User: The target is a DUF3768 domain-containing protein from Alphaproteobacteria. Where does this antibody Fv sit on it?

Target: METQGRADPQARIRQLNDQFRKLGIGNGSTMITPGIMEKGHVFMMAALLAVRTFNDFTNGNDPYGEHDFGAFTMGGERLFFKLDYYDHSLQAHSPNAADAAVTHRVLTIMLASEY

Starting Fv: VH: EVQLQESGPSLVKPSQTLSLTCSVTGDDLDDLLWSWIRKFPGNKLEYMGYILDDETSHYHPSLKSRISITRDTSKNQYYLQLNSVTTEDTATYYCARFKLLYWGQGTSVTVSS VL: DIVLTQSPATLSVTPGDSVSLSCRASQSILFRLHWYQQKSHESPRLLIKYRSTPLSGIPSRFSGSGSGTDFTLSINSVETEDFGMYFCQQDKNRLRTFGGGTKLEIK

Computed backbone of the complex, before any changes:
């Protein structure tokens, strides 16, 4: 019988981030920057897949352990993705990023030059 | 644990080039992005620019014509070069890791004739 | 450039007082506002990321609030180790900027 409640908010945030990024589970939306869109549809779809399959998190690119940012090279370009935590109005930061019920996640995929 | 240390001249004459080094030591040195920031007399901070792990650099527009940020991964060193300095470039210079979570101790540079 | 204006420039308080430090942006930065503390002879230290998320180990007396263009760092019951400079910083745009700082000093 497991009695331990949620003891690590960053681990919960990481779990929710991964569920949305990899599986599309949870309340969120995905944003593609103009730099990605200008590379064309094939490039954009490949970037989406690369973001979904990304697992190369390190202390240098993920110092908070939230999996909220990643970087990779594809098609000769350096790409980033990031997750931001909004409330449901999309006008303010989420009151609690570890609580899926009050959070809308925005995943943004961009060129490094747009960061 | 990672340590950052800035080094370079403490006095540079106007019109010369300021060259600073950020030396990084310790474990876990696989960082995405390294930044240079400076603090002017009067405590105003300015983000100068950054270099990525693929060696591309991005700069504050007001500095773009005279700044260069480079790295040597074999030495774990990051470099700032600021050309044609004036007394207005007198500041304490810091290097910092991605998300500005960890900063070096800073090095004071005076630009004076 | 997104200009961050911090006020007041100086706060003189007695330990135990509660204070609020203001940071105002020249255009909306949503929640991409971070707070740093810099004590004398030290490097800046990140306290609060993304408006209201404290870093691990930051005392609960520190909290951040606000939205859009108006942001506040609150310190409930100031302690002697809290005196120093406080800066806000935005990263909404590629061109990151800092506020001019608020000095928290003992009365």

Reply: It covers strand residues such as Phe69, Arg78 and Phe80, the loops around Pro63 and His93, and the terminal Tyr115. Structures and binding outcomes alike are computed, not measured. Binder residues are marked HC (heavy chain) or LC (light chain) and numbered sequentially along each chain; unmarked residues are the target's. Each variant is built on, and compared with, the best design so far, the incumbent.

User: What happens to binding with tyrosine in place of HC Asp28 and valine in place of HC Lys99?

Reply: Predicted binding deteriorates sharply, so both are dropped. In CDR-H1, HC Asp28 hydrogen-bonds to Asn59; in CDR-H3, HC Lys99 lies against Pro63 and Tyr64 and forms a salt bridge with Asp68. The variant has no reliable placement. Valine cannot keep that bridge, but either change could be responsible.

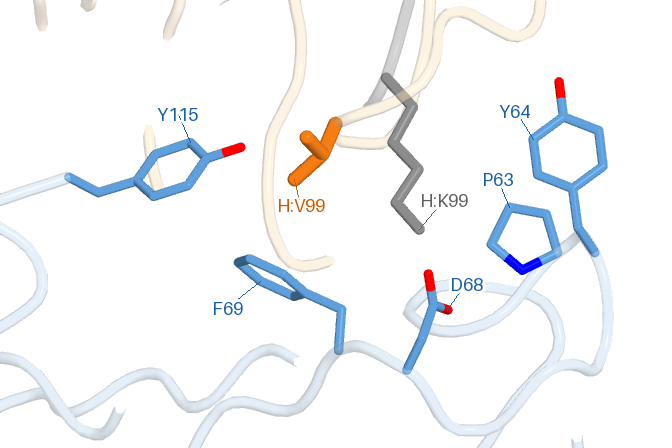
Valine (orange) in place of HC Lys99 (gray), with target residues including Pro63, Tyr64 and Asp68 in blue. Only one of the repeated predictions is pictured each time, with dashes for its possible hydrogen bonds; the text follows the consensus of the predictions, so the two can differ.

User: How does histidine in place of HC Tyr50 compare with the incumbent?

Reply: It is predicted to outperform it, and takes over. The CDR-H2 tyrosine only grazes Ala112 and Tyr115, and histidine makes no lasting contact. HC His58 also loses its packing against Ser113, and LC Arg96 against Tyr115, so the contacts don't explain the gain.

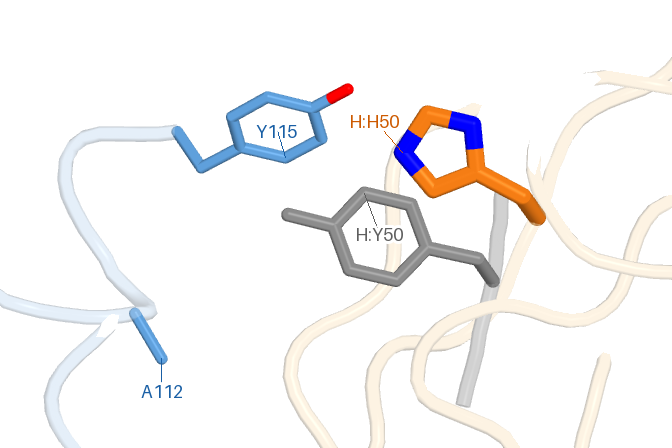
Histidine in place of HC Tyr50, with Ala112 and Tyr115.

User: With threonine in place of HC Phe98 and isoleucine in place of LC Arg94, is the complex more or less stable?

Reply: Much less stable, by prediction; neither is kept. HC Phe98 in CDR-H3 nestles among Asn61, Pro63, Phe69 and Tyr115, while LC Arg94 in CDR-L3 hydrogen-bonds to the Tyr115 backbone. No dependable complex emerges, perhaps because threonine cannot fill the ring's space and isoleucine cannot supply that bond.

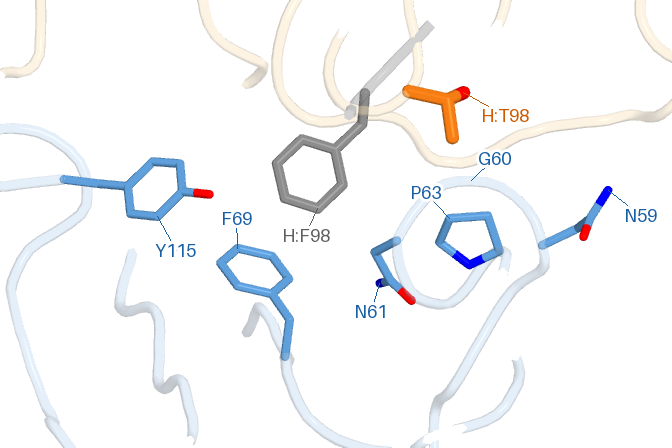
Threonine in place of HC Phe98, with Asn61, Pro63, Phe69 and Tyr115.

User: Suppose the binder has tyrosine in place of HC Asp53 and arginine in place of LC Lys49. Is that an upgrade?

Reply: No, a large predicted downgrade, and the incumbent stays. Both original residues form salt bridges: HC Asp53 in CDR-H2 with Arg78, and framework LC Lys49 with Glu66. Tyrosine removes a charge, while arginine keeps one in a different shape. The variant's pose is uncertain, and their effects cannot be separated.

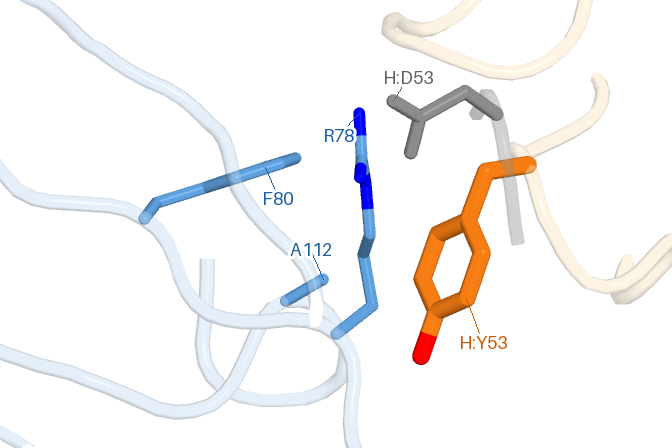
Tyrosine in place of HC Asp53, with Arg78, Phe80 and Ala112.

User: Does leucine in place of LC Phe31 do anything to binding?

Reply: Yes, it greatly weakens predicted binding and is discarded. This CDR-L1 ring rests against Tyr86, Ala92 and His93, and with leucine no convincing pose remains. Hydrophobicity alone seems insufficient; the patch probably needs a broad, flat face.

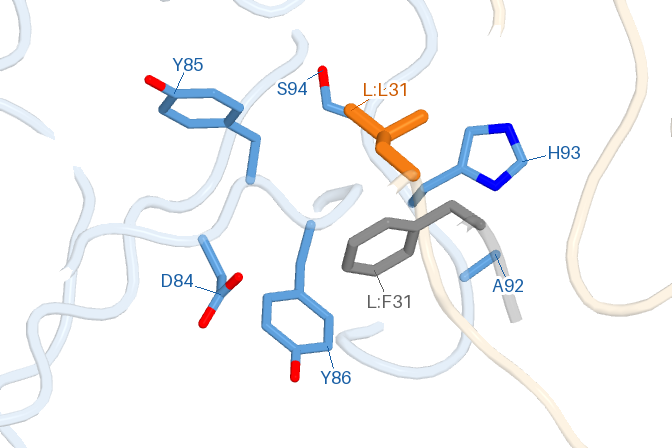
Leucine in place of LC Phe31, with Tyr86, Ala92 and His93.

User: What happens with phenylalanine in place of HC Tyr102 and serine in place of LC Arg96?

Reply: Binding is expected to deteriorate, so neither carries forward. HC Tyr102 in CDR-H3 brushes Asn59 and Pro63, and LC Arg96 in CDR-L3 brushes Tyr115. Neither replacement holds a contact. HC Asp31 gains Gly60, but HC Asp54 leaves Arg78, so small losses may add up.

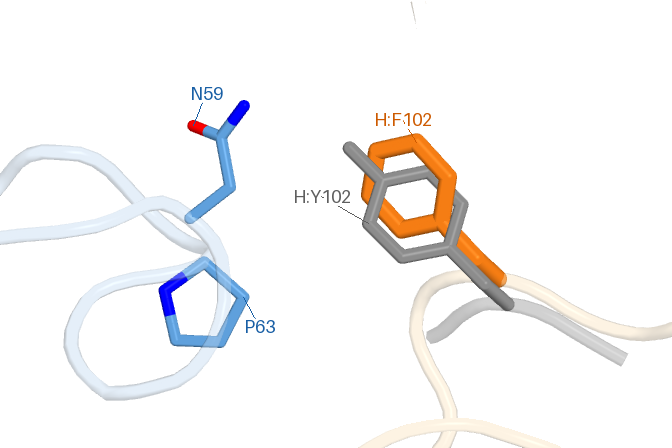
Phenylalanine in place of HC Tyr102, with Asn59 and Pro63.

User: Evaluate arginine in place of HC Leu52 with tryptophan in place of HC Phe98.

Reply: The pair is predicted to underperform the incumbent, which stays. In CDR-H2, arginine turns glancing contacts into hydrogen bonds to the Ala112 and Tyr115 backbones. Tryptophan keeps Phe69 and Tyr115 but loses Asn61 and Pro63. HC Leu32 also leaves Phe80, and LC Arg94 loses its hydrogen bond. The new bonds may not repay the disturbed fit.

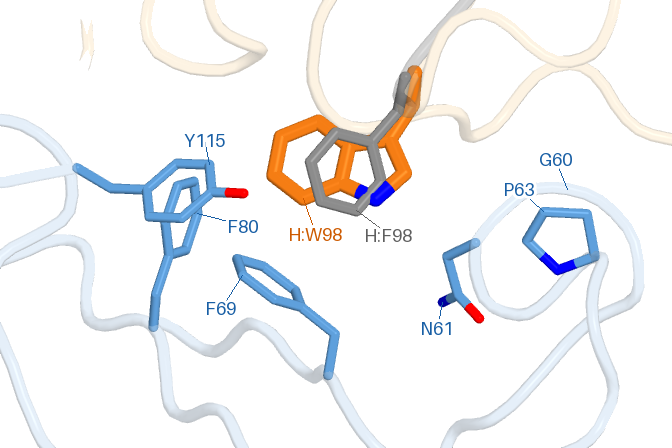
Tryptophan in place of HC Phe98, with Asn61, Pro63, Phe69 and Tyr115.

User: Would glutamine in place of HC Leu32 make the complex more or less stable?

Reply: Far less stable in the prediction, so it is rejected. This CDR-H1 leucine sits against Asn61, Phe69, Ala71 and Phe80. Glutamine yields no trustworthy pose, plausibly because burying its polar amide in a largely hydrophobic patch is costly.

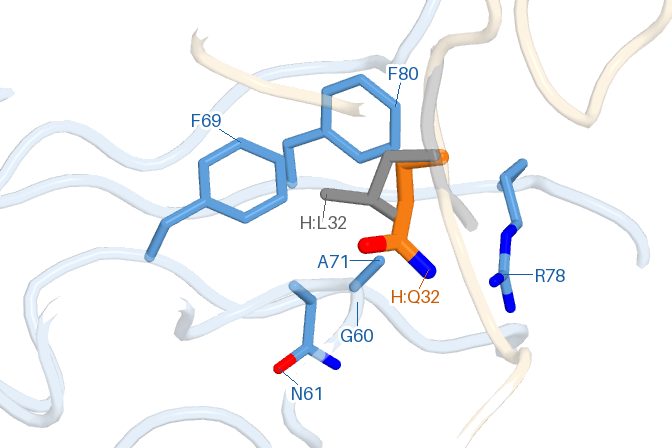
Glutamine in place of HC Leu32, with Asn61, Phe69, Ala71 and Phe80.

User: Would isoleucine in place of HC Leu32, plus lysine in place of LC Arg94, be an upgrade?

Reply: Yes, a predicted upgrade and the new incumbent. Isoleucine gives up Ala71 but keeps a hydrophobic side chain against Asn61, Phe69 and Phe80. Lysine moves the backbone hydrogen bond from Tyr115 to Ser113 and lies along Glu114 and Tyr115. That broader hold on the target's tail may help, though neither change is tested alone.

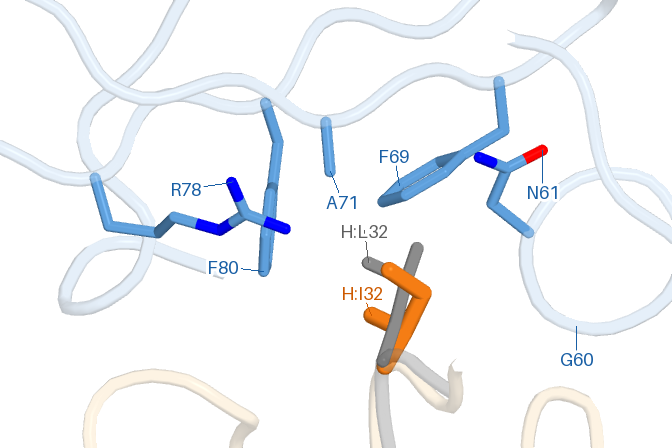
Isoleucine in place of HC Leu32, with Asn61, Phe69, Ala71 and Phe80.

User: Does asparagine in place of LC Thr53 affect binding at all?

Reply: Not really; it is modelled as neutral, and threonine stays. At this CDR-L2 position, a faint touch on His93 becomes a hydrogen bond, and HC Asp28 gains another to Thr58. Such bonds may merely replace bonds to water.

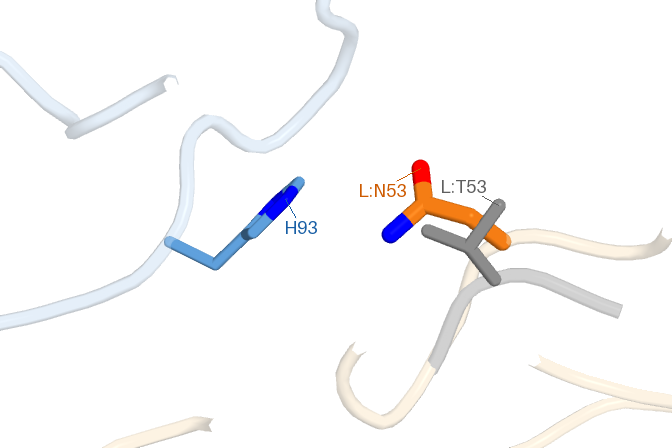
Asparagine in place of LC Thr53, with His93.

User: What happens with isoleucine in place of LC Tyr50 and aspartate in place of LC Leu55?

Reply: Computed binding deteriorates badly, and both are dropped. In CDR-L2, LC Tyr50 leans on His93 and LC Leu55 skims Tyr64. Neither replacement engages the target, although LC Leu46 now meets Tyr64. Losing the ring could hurt, as could adding a negative charge near Tyr64.

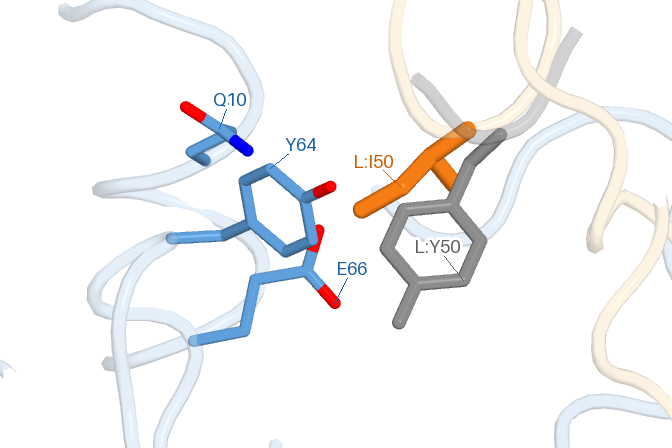
Isoleucine in place of LC Tyr50, the old binder overlaid on the new pose, with Gln10, Tyr64 and Glu66.

User: Evaluate histidine in place of LC Arg32 with glutamine in place of LC Ser52.

Reply: This variant is predicted to outperform the incumbent and replaces it. LC Arg32 in CDR-L1 forms a salt bridge with Asp84 but sits near the positive Lys82; histidine does neither. In CDR-L2, glutamine hydrogen-bonds to the Pro95 backbone, where serine has no regular partner. Relieved repulsion, longer reach or both may account for the gain.

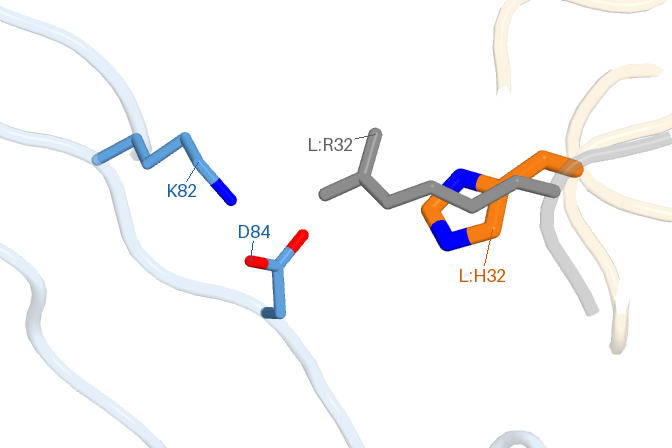
Histidine in place of LC Arg32, with Lys82 and Asp84.

User: Is the complex more or less stable with isoleucine in place of LC Leu30?

Reply: About equally stable, as modelled, so leucine remains. This CDR-L1 residue grazes Gln91, and isoleucine adds only a light touch on Ala92. LC Tyr50 loses its packing against His93, with no evident net cost.

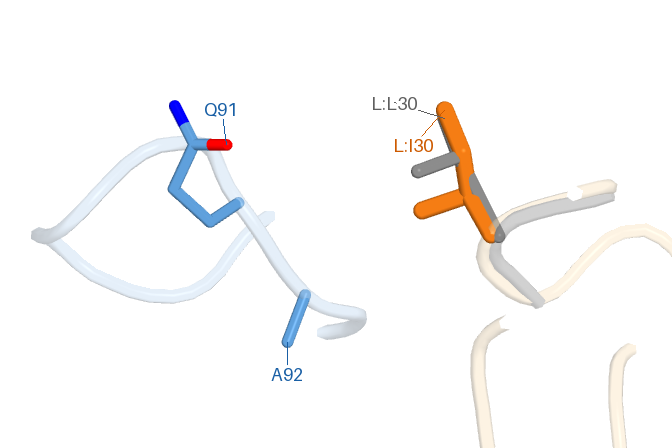
Isoleucine in place of LC Leu30, with Gln91 and Ala92.

User: Suppose it carries isoleucine in place of HC Thr56 and alanine in place of LC Arg51. An upgrade?

Reply: Yes, a computed upgrade, and both are kept. In CDR-H2, isoleucine settles against Ser113, which threonine hardly reaches. Neither residue at the CDR-L2 position holds a target contact, yet LC Phe31 gains Asp84, LC Gln52 gains His93, and LC Ser67 hydrogen-bonds to the Gln91 backbone. Alanine may let the light chain sit closer, but the credit belongs to the pair.

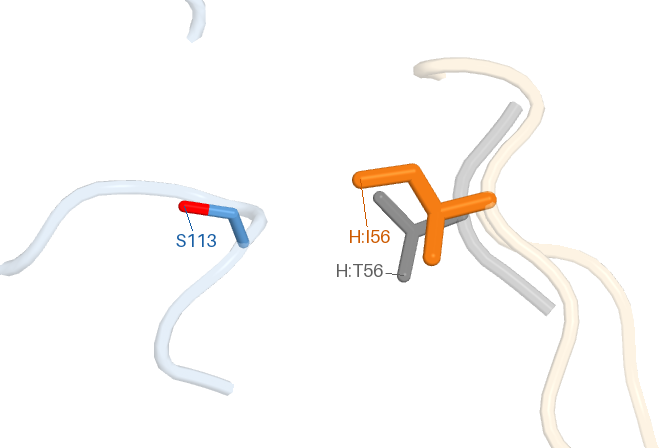
Isoleucine in place of HC Thr56, with Ser113.

User: Does tyrosine in place of HC Phe98 do anything to binding?

Reply: Yes, it severely weakens predicted binding, so phenylalanine stays. Tyrosine keeps Asn61 and Pro63 and hydrogen-bonds to the Asn61 backbone, but loses Phe69 and Tyr115. HC Ile32 also leaves Asn61, and HC Lys99 leaves Pro63. Accommodating the hydroxyl apparently draws the ring away from its aromatic partners.

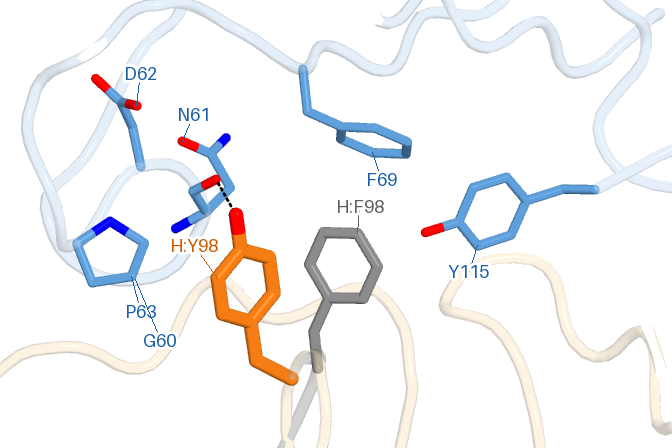
Tyrosine in place of HC Phe98, with Asn61, Pro63, Phe69 and Tyr115.

User: What happens with valine in place of LC Leu30?

Reply: Binding is expected to stay level, and the incumbent stands. Both side chains just skim Tyr86 and Gln91, while LC Phe31 gains Tyr85 and LC Leu55 loses Tyr64. As with isoleucine, the position seems too peripheral for aliphatic shape to matter.

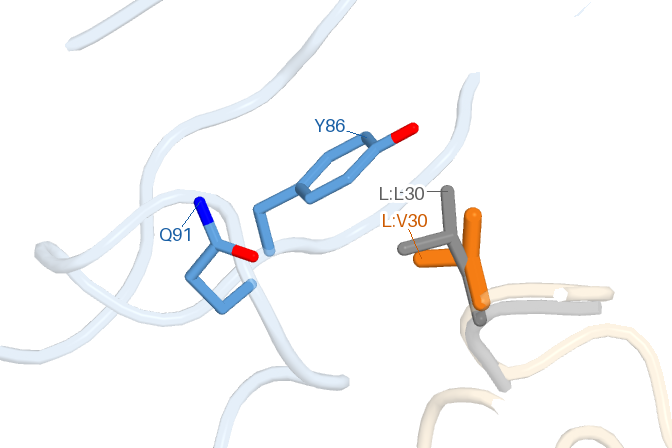
Valine in place of LC Leu30, with Tyr86 and Gln91.

User: Evaluate phenylalanine in place of HC Leu52 with leucine in place of LC Phe31.

Reply: The pair is predicted to fall far short of the incumbent and is dropped. HC Phe52 presses on Phe80 and Tyr115, firming up slight contacts, but HC Phe98 loses Tyr115. LC Leu31 keeps His93 while losing Asp84, Tyr86 and Ala92, and the Gln91 bond from LC Ser67 disappears. Since LC Leu31 also does poorly alone, it is the likelier cause.

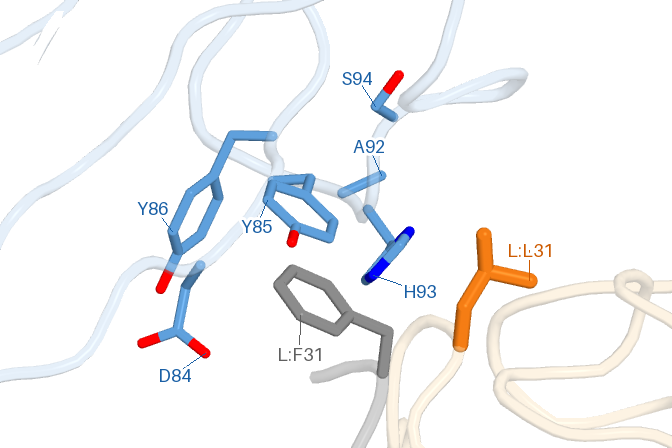
Leucine in place of LC Phe31, with Asp84, Tyr86, Ala92 and His93.

User: Which design is best overall, and what does this target want?

Reply: The best by prediction is: VH: EVQLQESGPSLVKPSQTLSLTCSVTGDDLDDILWSWIRKFPGNKLEYMGHILDDEISHYHPSLKSRISITRDTSKNQYYLQLNSVTTEDTATYYCARFKLLYWGQGTSVTVSS VL: DIVLTQSPATLSVTPGDSVSLSCRASQSILFHLHWYQQKSHESPRLLIKYAQTPLSGIPSRFSGSGSGTDFTLSINSVETEDFGMYFCQQDKNKLRTFGGGTKLEIK

It carries HC Ile32, HC His50, HC Ile56, LC His32, LC Ala51, LC Gln52 and LC Lys94. Its predicted binding is far better than the starting design's, with a confidently modelled interface.

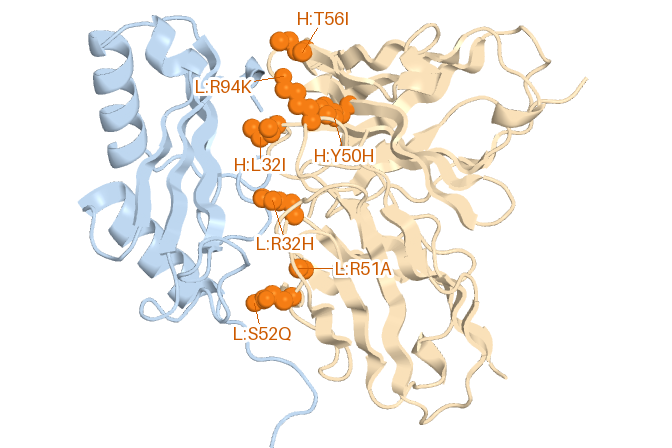
The whole final complex, with the target pale blue, the binder pale orange and side chains that differ from the start as orange spheres.

The predictions favor three hydrophobic anchors: HC Phe98 among Pro63, Phe69 and Tyr115; an aliphatic residue such as HC Ile32 against Phe69 and Phe80; and LC Phe31 across Tyr86, Ala92 and His93.

On the weaker evidence of paired changes, they favor keeping HC Asp53 opposite Arg78, LC Lys49 opposite Glu66, and HC Lys99 along Pro63 and Tyr64. They also favor HC Ile56 and LC Lys94 at the target's tail, the polar reach of LC Gln52 toward the His93 loop, and no arginine crowding Lys82.

They argue against shrinking either phenylalanine, or making either heavy-chain anchor more polar. Extra hydrogen bonds are not expected to make up for lost packing at these anchors.